# Fitting an antibody to a DUF4926 protein

The binder covers a patch of strands and adjoining loops on a DUF4926 domain-containing protein from Pseudomonas japonica, where valines and leucines lie among acidic residues. Nothing here is measured: all structures and effects on binding are computed predictions.

Target sequence: MFKEYDVVVAVNSLSDQVFPGCTGVVLLCLDSDHYEVEFVDGDGESLEVLTVSEAALELKEDSGQS

Starting antibody Fv: VH: EVQLLESGPGLVKPSQTLSLTCTVSGGSVSSQFIRWSWIRQHPGKGLEWIGYIRRSGSTYYNPSLKSRVAMSVDTSKNQFSLTLSSVTAADTAVYYCARSVGQAAPLEIWGQGTLVTVSS VL: DIQMTQSPSSLSASVGDRVTIACRASQSVSHYLNWYQQKPGKAPKLLIYAANRLESGVPSRFSGSGSGTDFTLTISSVRPEDFATYFCQQSSSKTLTFGQGTKVDIK

In silico complex, binder last:
């Protein structure tokens, strides 16, 4: 279960710009399994905002929210 | 906690350049995922978003103002800045800096605002 | 640009009244609709984001509803501290736009 502003990593290819290892931030928790995530490149520039399942993500950095 | 404070001259003459600086405290202007925005509010009226800058210096401006707007980031002072050229009385407003996390997110933290009057 | 239109422009309410404010977008903004409260001489303060999510520290008497083009902010029982101007704002496009505001006055 991810929280808003968790830093996450894609574990699957999610688009033609978002591949495994791409870093993102959770913008919204849509339901128990789906999240809206903004993915960025190595310089922190936005690549895409995608709706993805929990299974497609790994936690990289907890937001600190409870 | 992150706080934002606008500074700059309150009076600018027509045709001159308006310059404002936002000082960030309790956080870093170089934070990843953050968009640093400027917004203005005309007297007795609504809000107009001017644009944002990211830590890289990458910008996106409101198309209505794009030809007159520039923004910059100064990491050594933990600040970001706005210039608006060729001002007229229509540019009189309270100017706010604000931040958001990501593109589709709300403007979650605002500065207190600074009034800029354009008058001859 | 996506035009945001609020109604009414102003209203008067007594403490304890239910207040509703409408916001209409010129095209779909999905759920990317935010509400702000502004008191005189102060910066806007985020109340609601993503159409219906309460910002931390915002009282539960505030709620938001809608998606697409039609949105509503509701104050279930208005308090003295709620007399302010309210703005809707879309973040669906890269160019952010605000409604013109709704002033809520004490009756």

H: and L: mark the binder's heavy and light chains, and target residues have no prefix. Numbering runs sequentially along each chain, without an antibody scheme.

At the start, the heavy chain spans Tyr5, Val25, Glu38 and the loop around Glu45, while the light chain meets Glu4, Leu28 and Glu36. Each round makes one change to the best design so far and is judged against it.

## CDR-H2 and the light-chain loops

Problem 1. Could H:R55N, in CDR-H2, cost the binder some of its grip on the target?

Solution. No, the predicted grip tightens, and the change is kept. Neither residue makes steady contact with the target. Elsewhere, H:Arg35 and H:Arg54 gain hydrogen bonds to the backbones of Gly44 and Asp43 respectively, and the H:Ala104 backbone bonds to Glu38. The benefit may therefore be indirect.

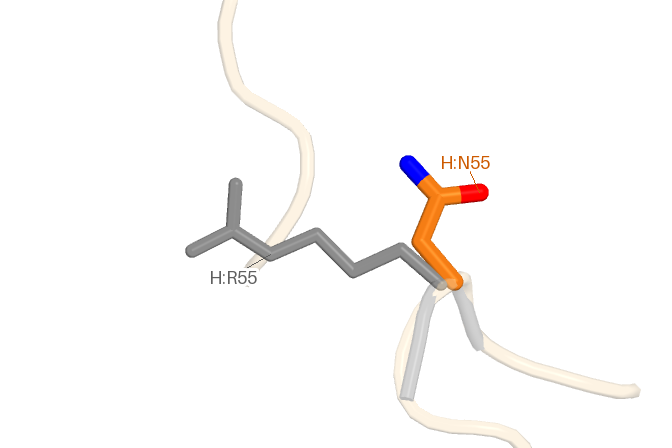
H:R55N, with the old binder laid onto the new pose, the old side chain gray and the new orange; target residues, otherwise blue, are too distant to draw. The close-ups each come from a single predicted structure, whose polar contacts are dashed; some don't hold up in repeat predictions, and the text doesn't count them.

Problem 2. What does L:K94R, in CDR-L3, do to binding?

Solution. It leaves predicted binding about unchanged, so L:Lys94 stays. Both side chains form a salt bridge with Glu45, suggesting that either positive group serves.

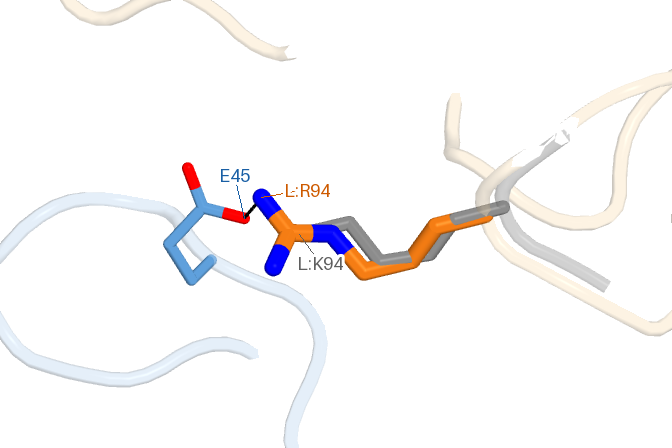
L:K94R beside target Glu45.

Problem 3. Would L:Y32W, in CDR-L1, make the binder better?

Solution. Probably, yes, and the change carries forward. Tyrosine rests against Glu36 and hydrogen-bonds to it. Tryptophan gives up that bond but touches Leu27, Leu28 and Val49 as well as Glu36, so its broader ring plausibly covers more hydrophobic surface. H:Tyr52 also gains a hydrogen bond to Glu45.

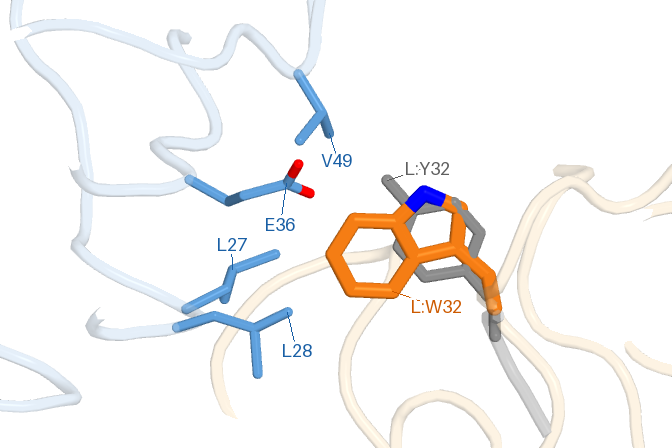
L:Y32W with target Leu27, Leu28, Glu36 and Val49.

## CDR-H3 and neighbouring CDR-L3

Problem 4. Could H:Q103L, in CDR-H3, cost the binder some grip?

Solution. Yes, the modelled grip loosens, and H:Gln103 stays. The backbone hydrogen bond to Glu38 survives, but glutamine's contact with Ser46 disappears, as does the bond from H:Tyr52 to Glu45. A wholly nonpolar side chain may be ill suited to these polar neighbours.

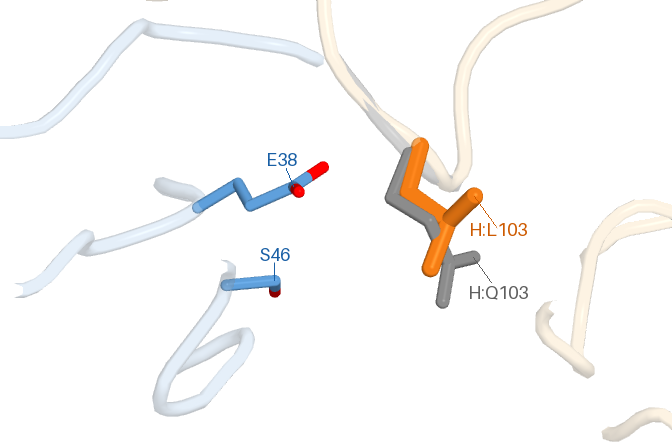
H:Q103L near target Glu38 and Ser46.

Problem 5. What does H:G102L, in CDR-H3, do to binding?

Solution. It enhances predicted binding and joins the best design so far. Glycine only grazes Glu38, whereas leucine settles against Val25, Glu38 and Val40, probably filling space over the valines. H:Phe33 loses contact with Gly24 and Val40, and H:Arg35 trades its hydrogen bond to the Gly44 backbone for one to Ser46.

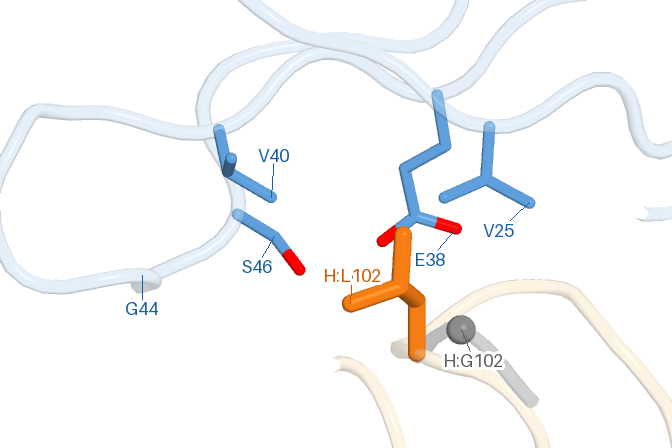
H:G102L with target Val25, Glu38, Val40, Gly44 and Ser46.

Problem 6. Would L:K94R make the binder better with L:Trp32 and H:Leu102 present?

Solution. Probably not; it looks unchanged, and lysine remains. L:Lys94 now only brushes Glu45. Arginine restores the salt bridge, and H:Arg54 also leans against Glu45, but pairing these charges may barely repay the cost of displacing their water.

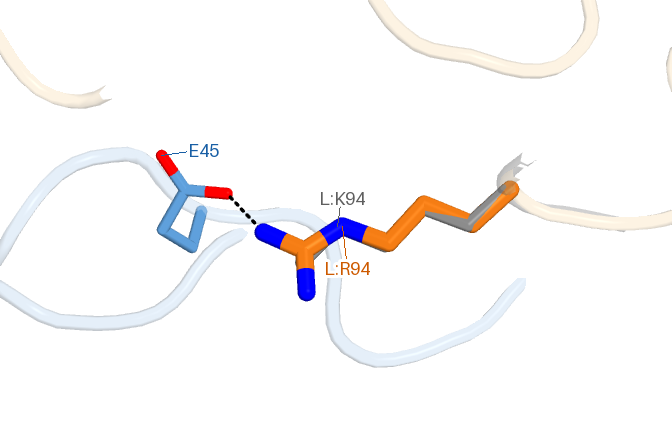
L:K94R next to target Glu45.

Problem 7. Could H:V101F, in CDR-H3, weaken the binder's hold?

Solution. Yes, the predicted hold loosens greatly, so valine is retained. Valine touches Tyr5, and phenylalanine reaches Val25 too. H:Arg35 gains a bond to the Gly44 backbone and H:Arg54 a contact with Glu45, but H:Leu102 loses Val40. The bulky ring may crowd its neighbour out of position.

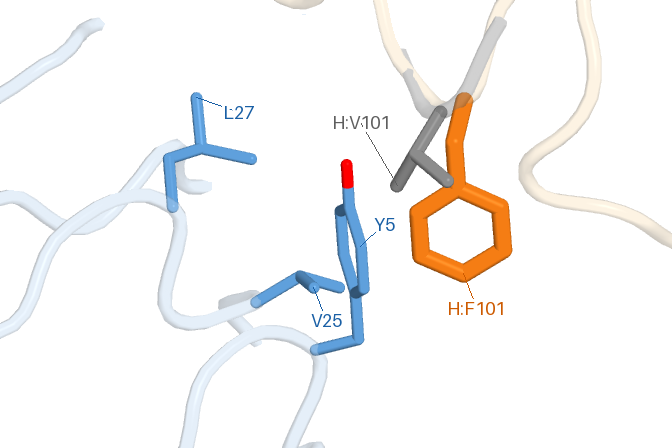
H:V101F with target Tyr5, Val25 and Leu27.

Problem 8. How does H:L107F, further along CDR-H3, affect binding?

Solution. Computed binding stays about the same, and the change is dropped. Neither leucine nor phenylalanine consistently touches the target, which may explain why the added bulk matters little.

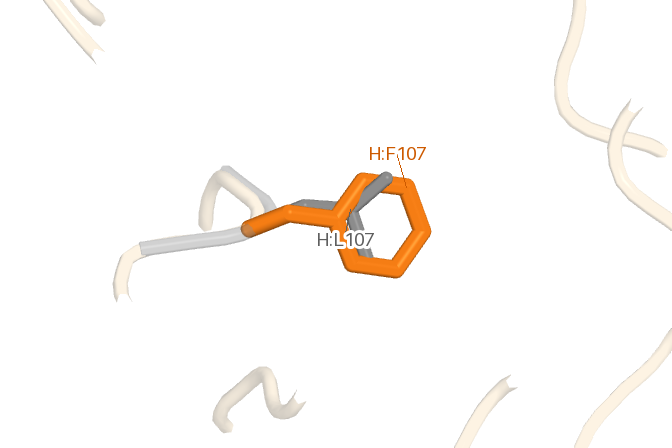
H:L107F, with no target residue near enough to draw.

Problem 9. Would H:L102Y make the binder better?

Solution. Probably not; it looks far worse, and H:Leu102 stays. Tyrosine keeps Val25 and Val40 but loses Glu38. H:Phe33 comes away from Val25, H:Glu108 loses its hydrogen bond to Tyr5, and H:Arg35 switches from Ser46 to the Gly44 backbone. A space that glycine underfills and leucine suits seems too small for a long, rigid ring.

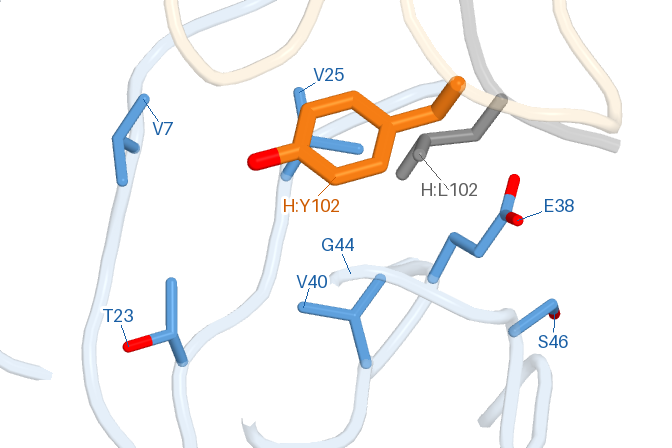
H:L102Y amid target residues including Val25, Glu38 and Val40.

## Around the acidic edges

Problem 10. Could H:Y52N, in CDR-H2, cost the binder some grip?

Solution. No, the predicted grip stays much as before, and tyrosine is retained. It scarcely reaches Glu45, and asparagine has no lasting target contact, so there seems little to lose. H:Arg35 gains a bond to the Gly44 backbone and H:Arg54 a contact with Glu45, without evident benefit.

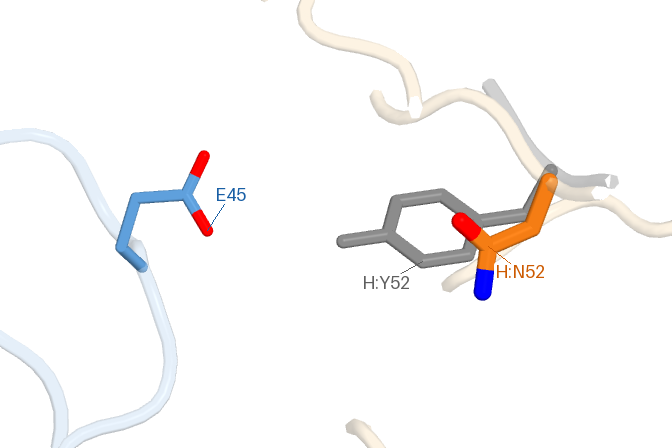
H:Y52N near target Glu45.

Problem 11. What does the framework change L:Y49R do to binding?

Solution. It leaves modelled binding about unchanged and is set aside. Tyrosine hydrogen-bonds to Glu4 and lies against Glu4 and Leu28. Arginine instead forms a salt bridge with Glu4 and a hydrogen bond to Tyr5, while L:Arg53 also loses Leu28. The polar gains may just offset the lost hydrophobic contact.

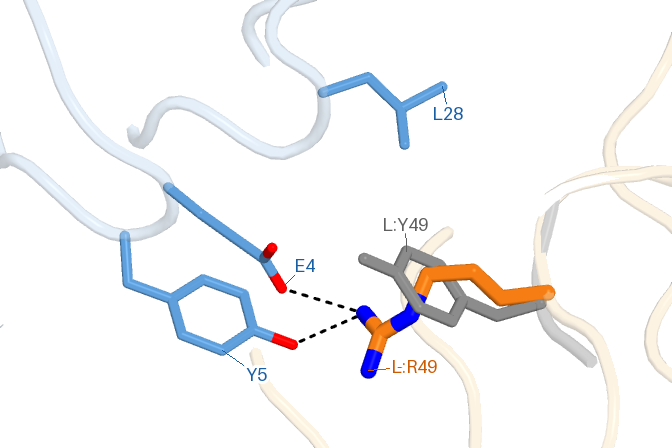
L:Y49R with target Glu4, Tyr5 and Leu28.

Problem 12. Would H:Q103Y make the binder better?

Solution. Probably not; it looks unchanged, so glutamine remains. Tyrosine preserves the backbone bond to Glu38 and adds close contact with Glu38 and Ser46. L:His31 reaches Leu28, and the H:Arg35 and H:Arg54 contacts of round 10 appear. The contacts do not explain why these additions bring no predicted gain.

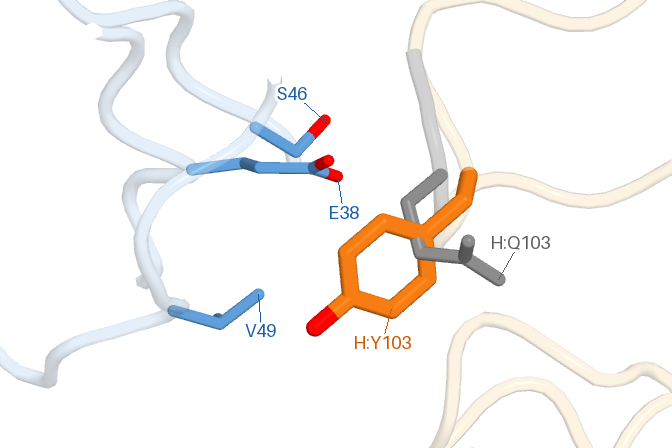
H:Q103Y with target Glu38, Ser46 and Val49.

Problem 13. Could H:R54H, in CDR-H2, loosen the binder's grip?

Solution. No, the grip is expected to stay about the same, and arginine is kept. Histidine still bonds to the Asp43 backbone and rests on Gly44, but the salt bridge to Glu45 goes. That bridge may be worth little, or a new bond from H:Arg35 to the Gly44 backbone may compensate.

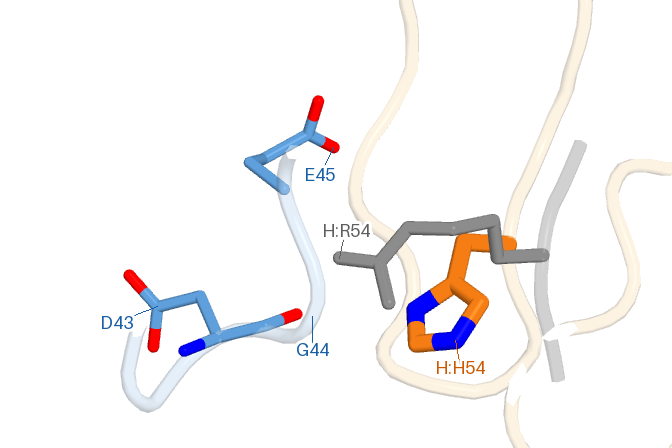
H:R54H beside target Asp43, Gly44 and Glu45.

Problem 14. How does H:Q103H affect binding?

Solution. Predicted binding is about unchanged, and glutamine stays. Both residues bond to Glu38 through their backbone, and the extra contacts of round 10 recur. Glutamine, tyrosine and histidine all offer a polar group that leucine lacks. This may explain the pattern here, although leucine was tried on an earlier design.

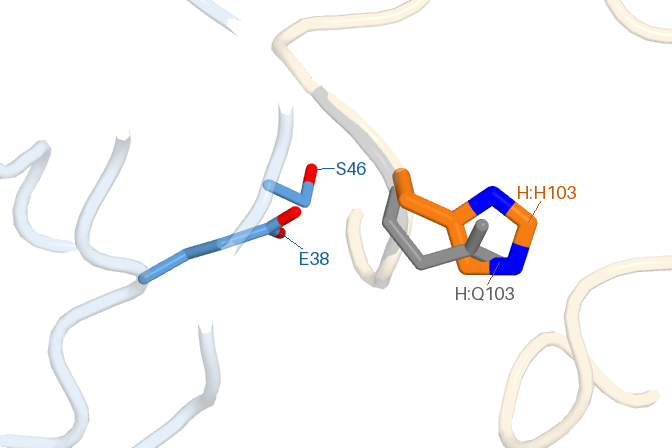
H:Q103H near target Glu38 and Ser46.

Problem 15. Would H:Y52R make the binder better?

Solution. Probably not; it looks unchanged and is not adopted. Arginine turns tyrosine's glancing contact with Glu45 into a salt bridge, again alongside the extra contacts of round 10. Glu45 already pairs with H:Arg54, so another positive partner may add little.

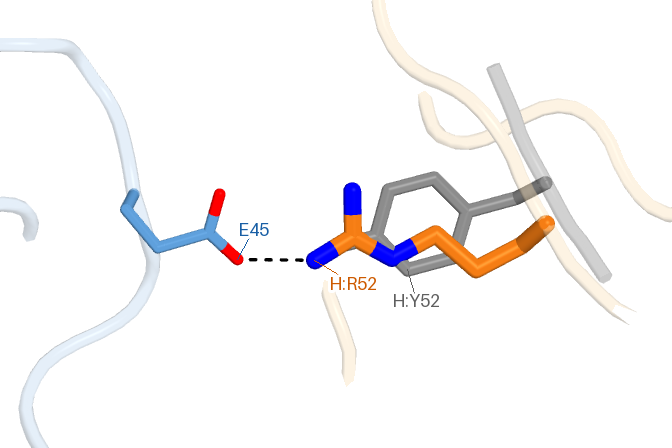
H:Y52R beside target Glu45.

## The whole interface

The best design overall carries H:R55N, L:Y32W and H:G102L. It is predicted to bind far better than the start, and its interface is modelled with confidence.

Final sequence: VH: EVQLLESGPGLVKPSQTLSLTCTVSGGSVSSQFIRWSWIRQHPGKGLEWIGYIRNSGSTYYNPSLKSRVAMSVDTSKNQFSLTLSSVTAADTAVYYCARSVLQAAPLEIWGQGTLVTVSS VL: DIQMTQSPSSLSASVGDRVTIACRASQSVSHWLNWYQQKPGKAPKLLIYAANRLESGVPSRFSGSGSGTDFTLTISSVRPEDFATYFCQQSSSKTLTFGQGTKVDIK

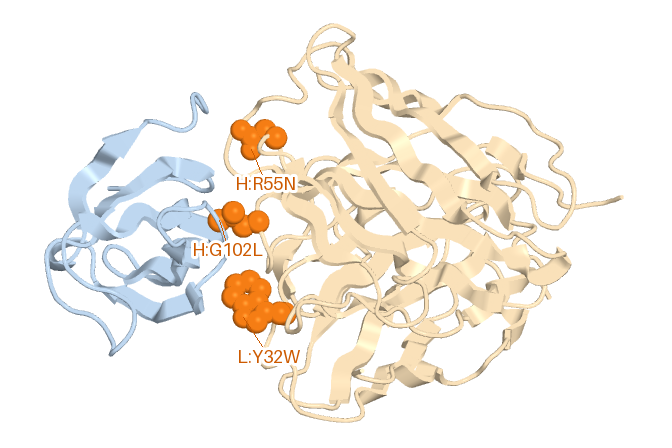
The final complex, with the target pale blue, the binder pale orange and side chains that differ from the start as orange spheres.

The predictions favor well-fitted hydrophobic cover on the target's strands: a broad aromatic at L:32 over Leu27, Leu28 and Val49, a medium aliphatic at H:102 over Val25 and Val40, and a compact valine at H:101 beside Tyr5. H:Phe33 extends that cover to Val7 and Thr23, while L:Tyr49, L:Ala50 and L:Arg53 surround Leu28.

Polar contacts complete the modelled interface. The backbones of H:103 and H:104 hold Glu38, and H:Arg35, H:Arg54 and H:Ser58 engage the loop from Asp43 to Ser46. The predictions also favor asparagine over arginine at H:55, though neither steadily touches the target.

They argue against large rings at H:101 or H:102 and against leucine at H:103, where side chains with a polar group are tolerated. Despite the target's acidity, extra salt bridges to Glu4 or Glu45 bring no clear predicted gain.